Scientist: The target is the twitching motility protein PilT from Actinomycetota, possibly just one domain of it.

Target sequence: MSLVLDAGALLAIDRRDRQVGAILRVAQQERIAVRTSPAAVAQVWRHGARQAQLAKILAGVAAPPLDLETGRRLGALLGVAGGSDVVDAHVASLARADDRVLTSDPDDLRDLLDALAVEADVVRV

Starting minibinder: QLTPKERLDLLIKVAQNESLFDAFAKAFKDLAGGDDDDDAVDAYAFFFGGGDDDDDDDFGDISDDARKSVFNIAKKIISSQ

Here is the predicted structure of the unmutated complex.
């Protein structure tokens, strides 16, 4: 089991949401892996000096690149799913079976995970 | 004993219920003598975190038996939902 964070979850970290903060603190203590998209980071990162909590958390988060191979896979996924949100597609593509996807928009992520046939749970934050 | 995954899943269920999250955060702070919101994350880490206690945060003089009792109560309440 690992955690996957979308931009909404990153924003919750940035505003020091207690619920998301507790989840991530326990995941770190239990050495549960946490992943996000670099594109989701780009959606929320503005000024590192004012985003100390987000910077602290991101230091322990893996951010697989959106390289050319990944871009092709996301394009194919969006073609099947009928969507256009590349960032949500990348976040969904990082999920594996038995993962938890933390998101402020669970319906969109559920649709993408269903198209991927990945049995991950979506957690509304 | 719950696995790390099971403890995290229980915490996730508590966190999705804002009233329950706040009630346990207050109870944990009252047990530890804390009185500000910054302690809520540390309290949850102490009660839901397992195993190694190498963090330099000391969450008061709560006995292991009291900690386990609070955790088991949270587990029973969540299981009843």
């Amino acid at each position: 089991m690992s955690l996957v964070l979308d931009a909404g979850a990153l924003l919750a970290i940035d505003r020091r949401d207690r619920q998301v903060g507790a989840i991530l603190r326990v995941a770190q203590q239990e050495r549960i892996a946490v992943r996000t998209s670099p594109a989701a980071v780009a959606q929320v990162w503005r000024h590192g000096a004012r985003q100390a909590q987000l910077a602290k958390i991101l230091a322990g988060v893996a951010a697989p690149p959106l390289d050319l191979e990944t871009g092709r896979r996301l394009g194919a996924l969006l073609g099947v799913a009928g969507g256009s949100d590349v960032v949500d597609a990348h976040v969904a593509s990082l999920a594996r079976a038995d993962d938890r996807v933390l998101t402020s928009d669970p319906d969109d992520l559920r649709d993408l995970l269903d198209a991927l046939a990945v049995e991950a749970d979506v957690v509304r934050v | 004993q719950l696995t790390p995954k099971e403890r995290l899943d229980l915490l996730i269920k508590v966190a999705q219920n804002e009233s329950l999250f706040d009630a346990f955060a207050k109870a944990f702070k009252d047990l530890a003598g804390g009185d500000d919101d910054d302690d809520a994350v540390d309290a949850y880490a102490f009660f839901f975190g397992g195993g190694d206690d190498d963090d330099d945060d000391d969450f008061g003089d709560i006995s292991d038996d009291a900690r386990k009792s609070v955790f088991n109560i949270a587990k029973k309440i969540i299981s009843s939902q």

Every structure and binding effect discussed here is a computed prediction, not a measurement.

The first candidate changes F to Y at position 21, in the binder's second helix. How does it fare?

Colleague: It is strongly disfavored by the calculation. Binder F21 rests against R18, Q19 and A22 on a target helix, whereas with tyrosine the binder cannot be placed reliably. The only addition is a hydroxyl, so the site may lack room for it or a partner to hydrogen-bond with it.

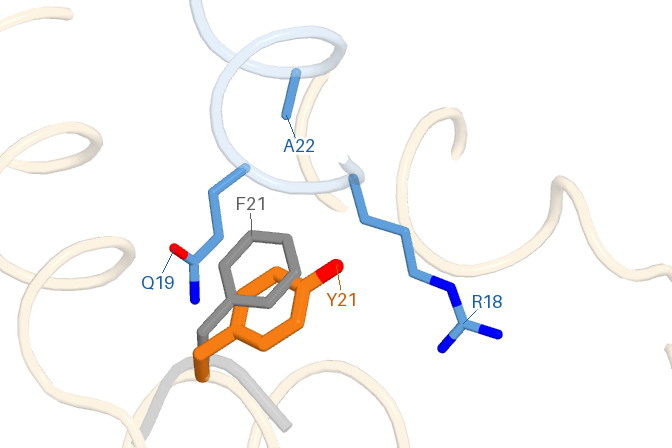
F to Y at position 21 beside target R18, Q19 and A22, with the old side chain gray, the new one orange and target residues blue. Here and below, any dashes link polar atoms that lie close in one sampled model; a bond that most other predictions lack is treated as absent in the text.

Scientist: What about R to N at position 7, in the first helix?

Colleague: It scores about level with the template, our best design so far and still the starting one. The salt bridge to target E30 becomes a hydrogen bond. The binder also shifts, gaining contacts with target Q19, V26 and Q28 while losing a salt bridge to R25. A positive charge here seems dispensable.

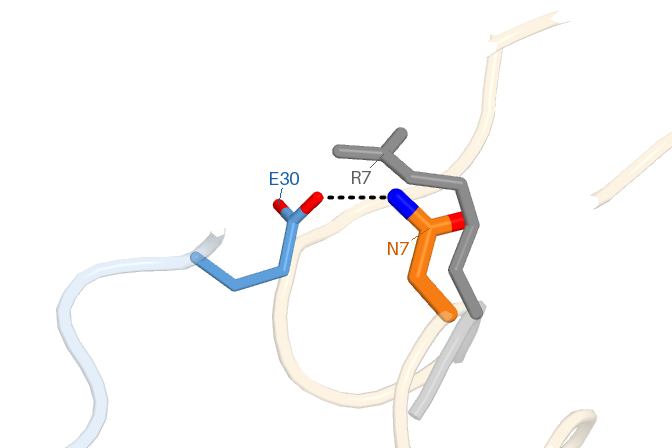
R to N at position 7, with target E30.

Scientist: And F to E at position 21 together with D to W at position 22?

Colleague: The predicted effect is large and negative, with no dependable docking arrangement. The pair removes both the ring lying against the target helix and binder D22's salt bridge to target R18. Either loss could matter.

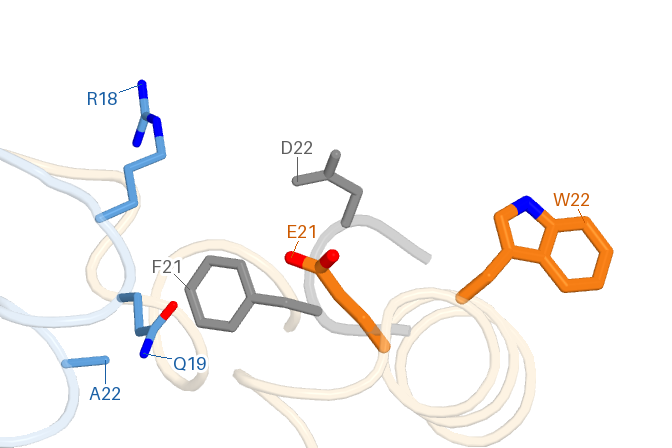
F to E at position 21 and D to W at position 22, with target R18, Q19 and A22.

Scientist: Suppose the only substitution is D to Y at position 22.

Colleague: That scores below the template, and the binder's placement becomes uncertain. Tyrosine cannot reproduce aspartate's charge pairing with target R18. The cost might come from that, or from fitting a bulky ring where a short side chain sits.

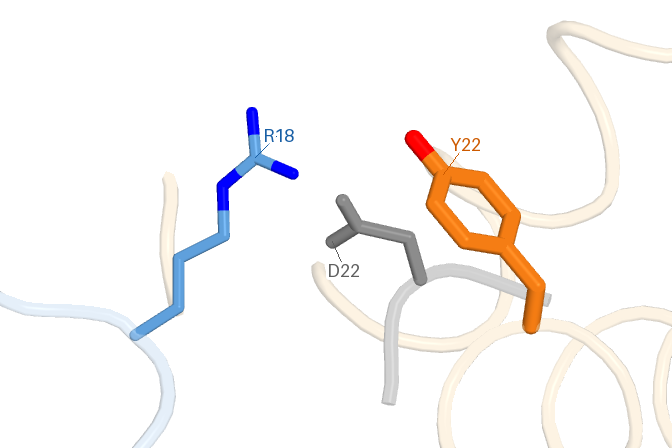
D to Y at position 22, with target R18.

Scientist: What does G to E at position 50, in a binder loop, do?

Colleague: The predicted effect is roughly neutral. Glycine's backbone hydrogen-bonds to target E30, while the glutamate finds no lasting partner. The binder repositions, with its F46 reaching target R25 and its D22 leaving target R18. Apparently that salt bridge can be given up when other contacts compensate.

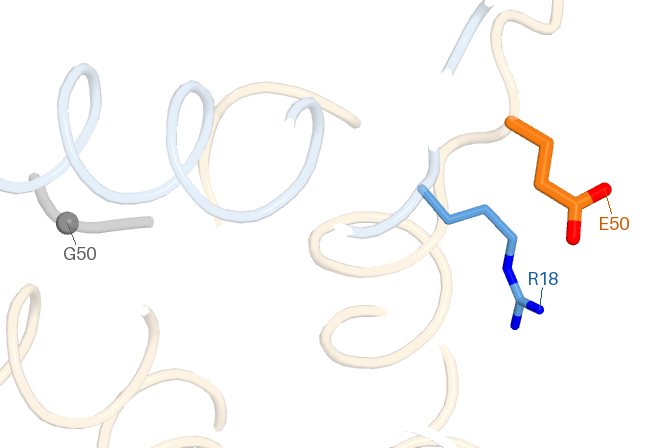
G to E at position 50, with target R18 and the old binder overlaid on the new pose.

Scientist: How about F to E at position 21 with G to R at position 50?

Colleague: This candidate scores far below the template and has no trustworthy pose. The ring against target R18, Q19 and A22 is gone, as is the flexible glycine near target E30. Since tyrosine alone at 21 is so costly, I suspect the missing phenylalanine, though the arginine may contribute.

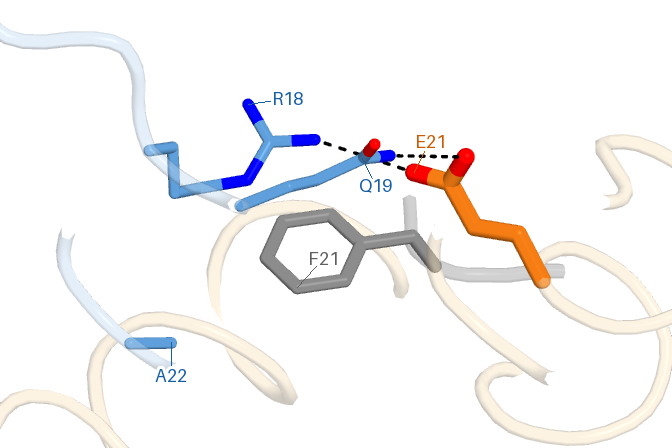
F to E at position 21, with target R18, Q19 and A22.

Scientist: Back in the first helix, what happens with L to F at position 8?

Colleague: The calculation disfavors it heavily. Binder L8 nestles among target M1, L3, I23, V26 and I32, a hydrophobic patch, and phenylalanine leaves the complex poorly defined. Both side chains are nonpolar, so the likely problem is shape: a broad, rigid ring may not fit where a branched leucine does.

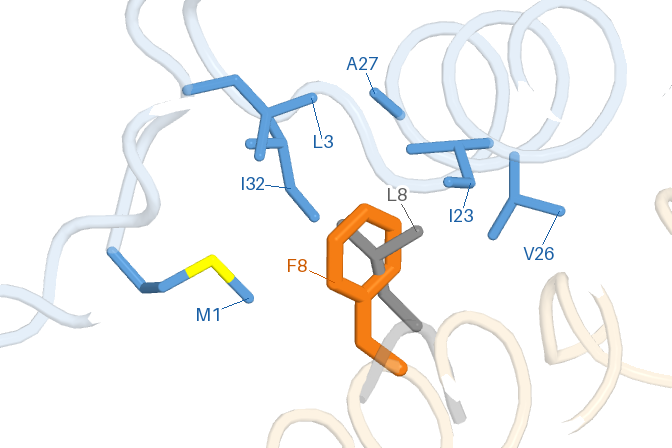
L to F at position 8, with target M1, L3, I23, V26, A27 and I32.

Scientist: And R to K at position 7 plus L to D at position 11?

Colleague: The predicted effect is negative, and no clear binding mode emerges. Lysine keeps the charge that pairs with target E30, but aspartate puts a charge where leucine covers target A22, I23 and V26. Burying a carboxylate against nonpolar groups is expensive, making it the likelier cause, although neither substitution appears alone.

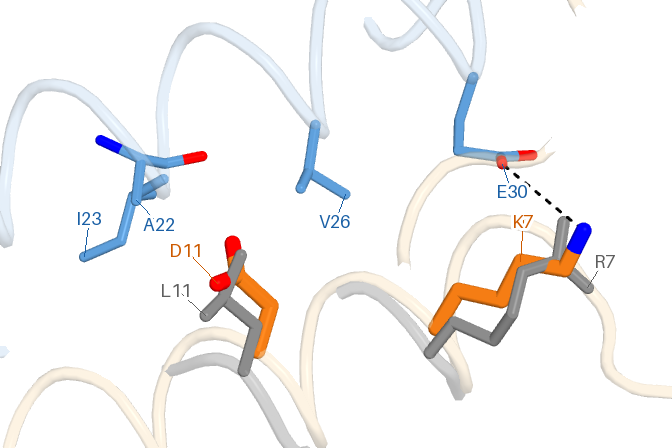
R to K at position 7 and L to D at position 11, with target A22, I23, V26 and E30.

Scientist: What about Q to E at position 16 and F to E at position 21?

Colleague: Together they are sharply disfavored, with the binder's position unresolved. Binder Q16 leans on V123 in a target strand, and glutamate keeps its size while adding charge. Every candidate lacking F21 falls a long way, so this tells us little about position 16 itself.

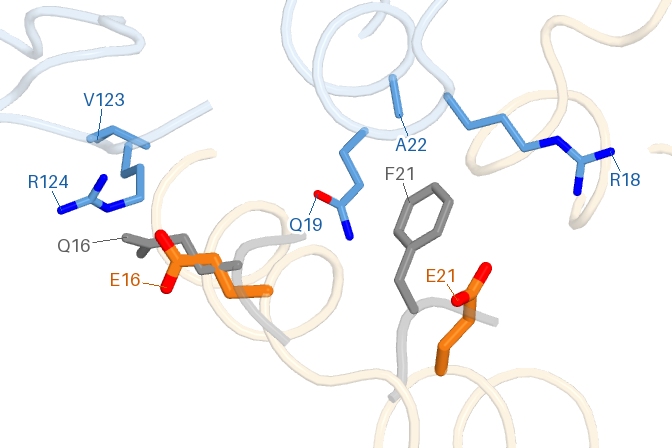
Q to E at position 16 and F to E at position 21, with target R18, Q19, A22, V123 and R124.

Scientist: In the third helix, how does A to V at position 45 compare?

Colleague: It scores much the same as the template. Valine touches target R25 just as alanine does, and binder V41 takes over from Y44 against target A22. There seems to be room for extra bulk, but no reward for it.

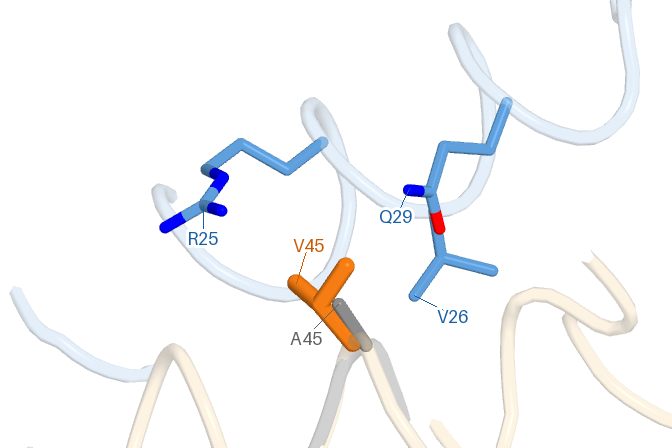
A to V at position 45, with target R25, V26 and Q29.

Scientist: And P to H at position 4, early in the first helix?

Colleague: That has a large negative predicted effect. Binder P4 sits against target E30, and with histidine no pose is convincing. Proline is compact and often suits a helix's first turn, so the substitution may disturb both the local fit and the backbone.

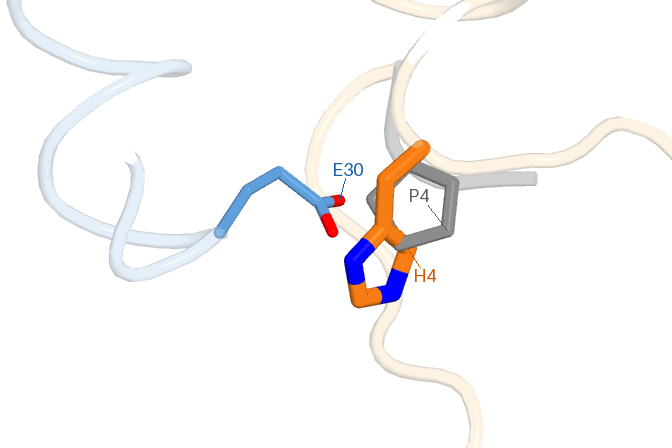
P to H at position 4, with target E30.

Scientist: Next door, what does K to R at position 5 do?

Colleague: It is disfavored by the calculation. Like lysine, arginine touches target M1 and forms a salt bridge with target D98. It even avoids lysine's close approach to the positive target R100, so the contacts do not explain the drop.

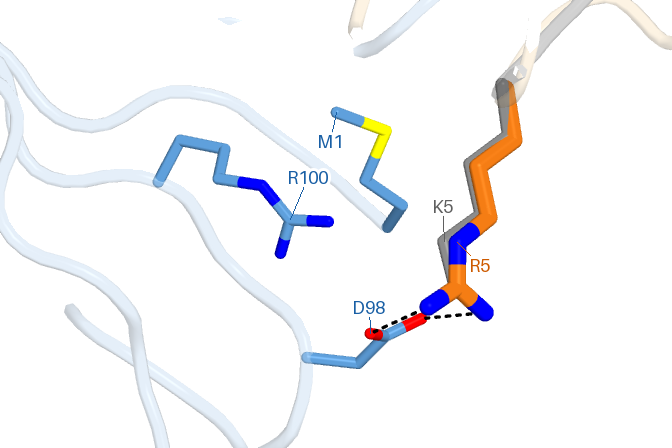
K to R at position 5, with target M1, D98 and R100.

Scientist: Now take F to Y at position 59, in a loop, with R to Y at position 67, in the fourth helix.

Colleague: This candidate scores far above the template and replaces it. Neither original residue has a persistent target contact. Now binder Y59 lies against target R25, while Y67 rests on target Q29 and E30 and hydrogen-bonds to E30. The pose shifts too: binder F46 meets target R25 and F47 meets A22, as binder V41 and D42 let go of R25.

Tyrosine plausibly suits these long polar side chains, offering a ring to lie along them and a hydroxyl for hydrogen bonding. The substitutions arrive together, so neither can take sole credit.

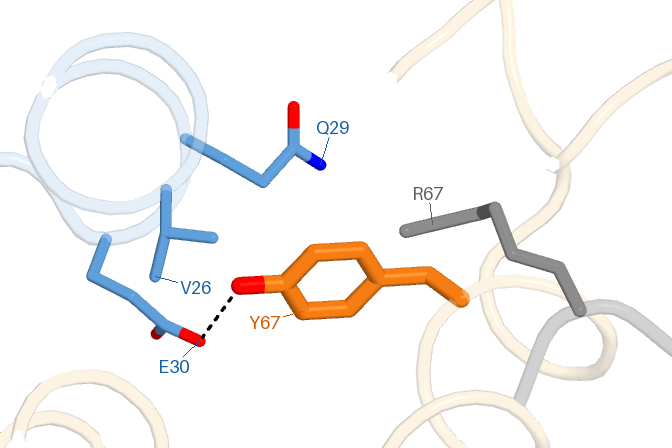
R to Y at position 67, with target V26, Q29 and E30 and the old binder overlaid on the new pose.

Scientist: With both tyrosines carried forward, what about E to K at position 18 and S to V at position 69?

Colleague: The pair scores below the new template. These binder positions, in the second and fourth helices, make no sustained target contact before or after. Any explanation is tentative, but a charge reversal or a valine, whose branching is awkward in helices, could unsettle the binder's own structure.

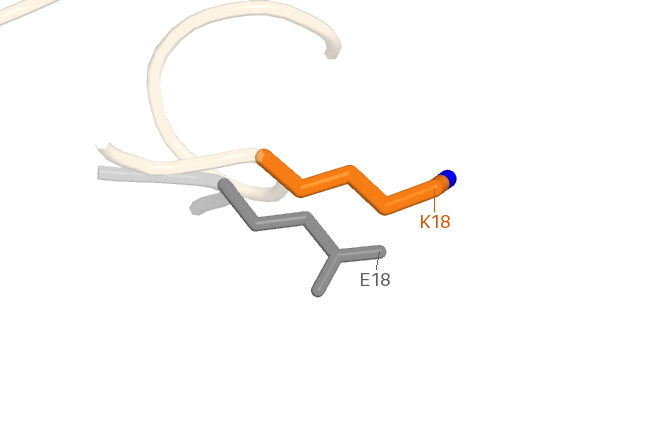
E to K at position 18, with no target residue close enough to draw.

Scientist: How does D to G at position 58 fare?

Colleague: The calculation is essentially indifferent. Neither residue engages the target from this loop position. Elsewhere, binder I12 loses its contact with target R100, with no evident penalty.

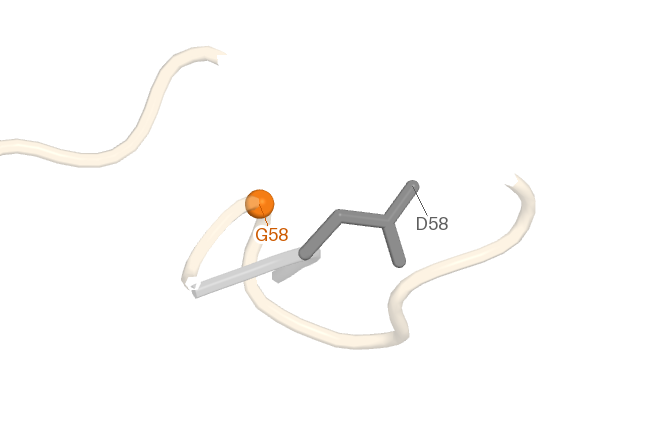
D to G at position 58, with no target residue near enough to show.

Scientist: And L to I at position 11 with I to V at position 77?

Colleague: They score about even with the template. Isoleucine covers the same target A22, I23 and V26 as leucine, and binder L8 gains a contact with target A27. Position 77, in the fourth helix, stays off the interface. This fits the idea that position 11 needs nonpolar character but allows some variation in shape.

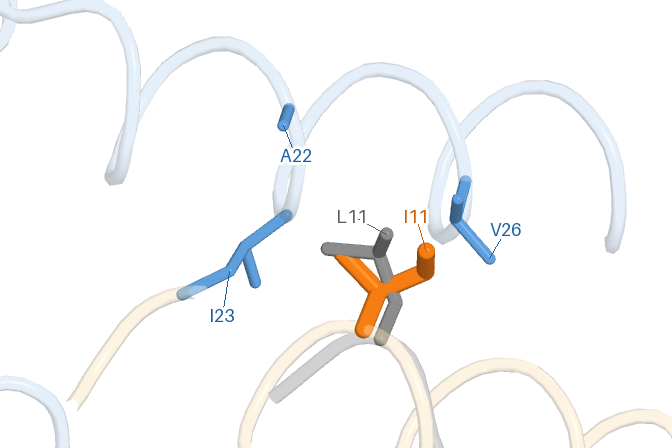
L to I at position 11, with target A22, I23 and V26.

Scientist: What about D to E at position 56, in the loop?

Colleague: The predicted effect is negligible. The longer glutamate forms a salt bridge with target R16, where the template's aspartate has no stable contact. Exposed charge pairs compete with water, which may be why this one adds so little.

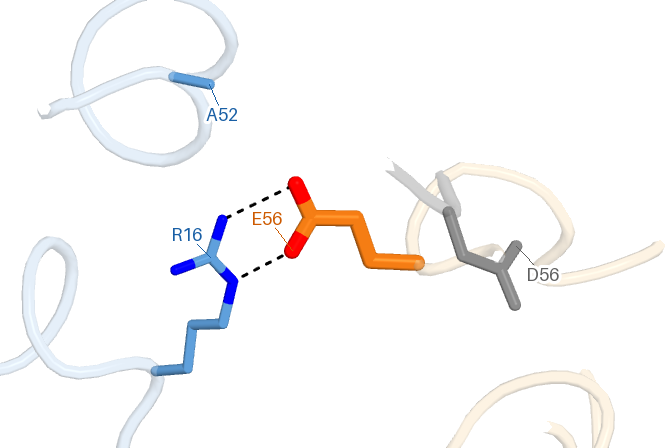
D to E at position 56, with target R16 and A52.

Scientist: What does E to K at position 18 do by itself?

Colleague: It scores on a par with the template. Glutamate has no regular partner on the target, and lysine only grazes target Q19. That suggests the earlier paired drop comes from the valine at binder position 69, or from the combination.

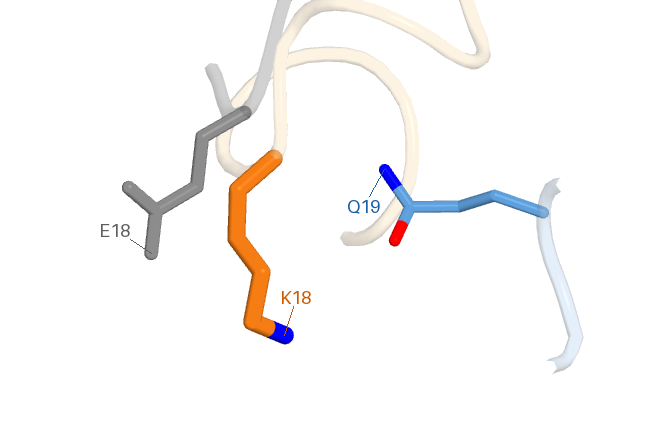
E to K at position 18, with target Q19.

Scientist: And F to L at position 28, in the second helix?

Colleague: It is favored by the calculation and becomes the template. Neither side chain holds a contact with the target, so direct interactions cannot account for the gain. Leucine might fit better within the binder and help position its helices, but that is conjecture.

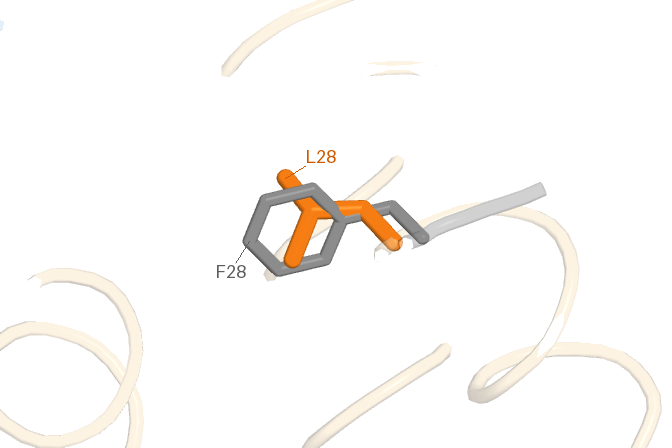
F to L at position 28, with no target residue close enough to draw.

Scientist: Which design comes out best overall?

Colleague: That one, with F to L at position 28, F to Y at position 59 and R to Y at position 67. It scores far above the starting design, and its interface is confidently predicted.

Final sequence: QLTPKERLDLLIKVAQNESLFDAFAKALKDLAGGDDDDDAVDAYAFFFGGGDDDDDDDYGDISDDAYKSVFNIAKKIISSQ

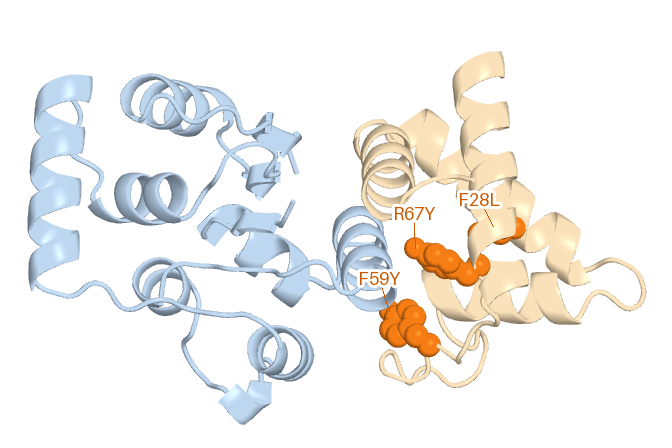
The whole final complex, with the target pale blue, the binder pale orange and side chains that differ from the start as orange spheres.

Scientist: So what does this target want from a binder?

Colleague: The predictions favor a nonpolar face against the target helix bearing A22, I23 and V26. Binder L8, L11, I12 and A15 supply it from the first helix, with F21, F47 and F71 alongside. Leucine is preferred at 8, phenylalanine at 21 and the neighboring proline at 4, while 11 appears to accept leucine or isoleucine.

Around that core, they favor aromatic rings against target R25, Q29 and E30, from binder F46 and the paired Y59 and Y67. Complementary charges line the edge: binder K5 with target D98, R7 with E30, D9 with R100 and D56 with R16. Lysine is preferred to arginine at 5, but asparagine serves at 7, and an added salt bridge need not improve predicted binding. Away from the interface, leucine is favored at 28.

The calculations argue against rings at binder positions 8 and 22, histidine at 4, even an extra hydroxyl at 21, and probably acidic side chains at 11 or 21, where the binder covers the target helix.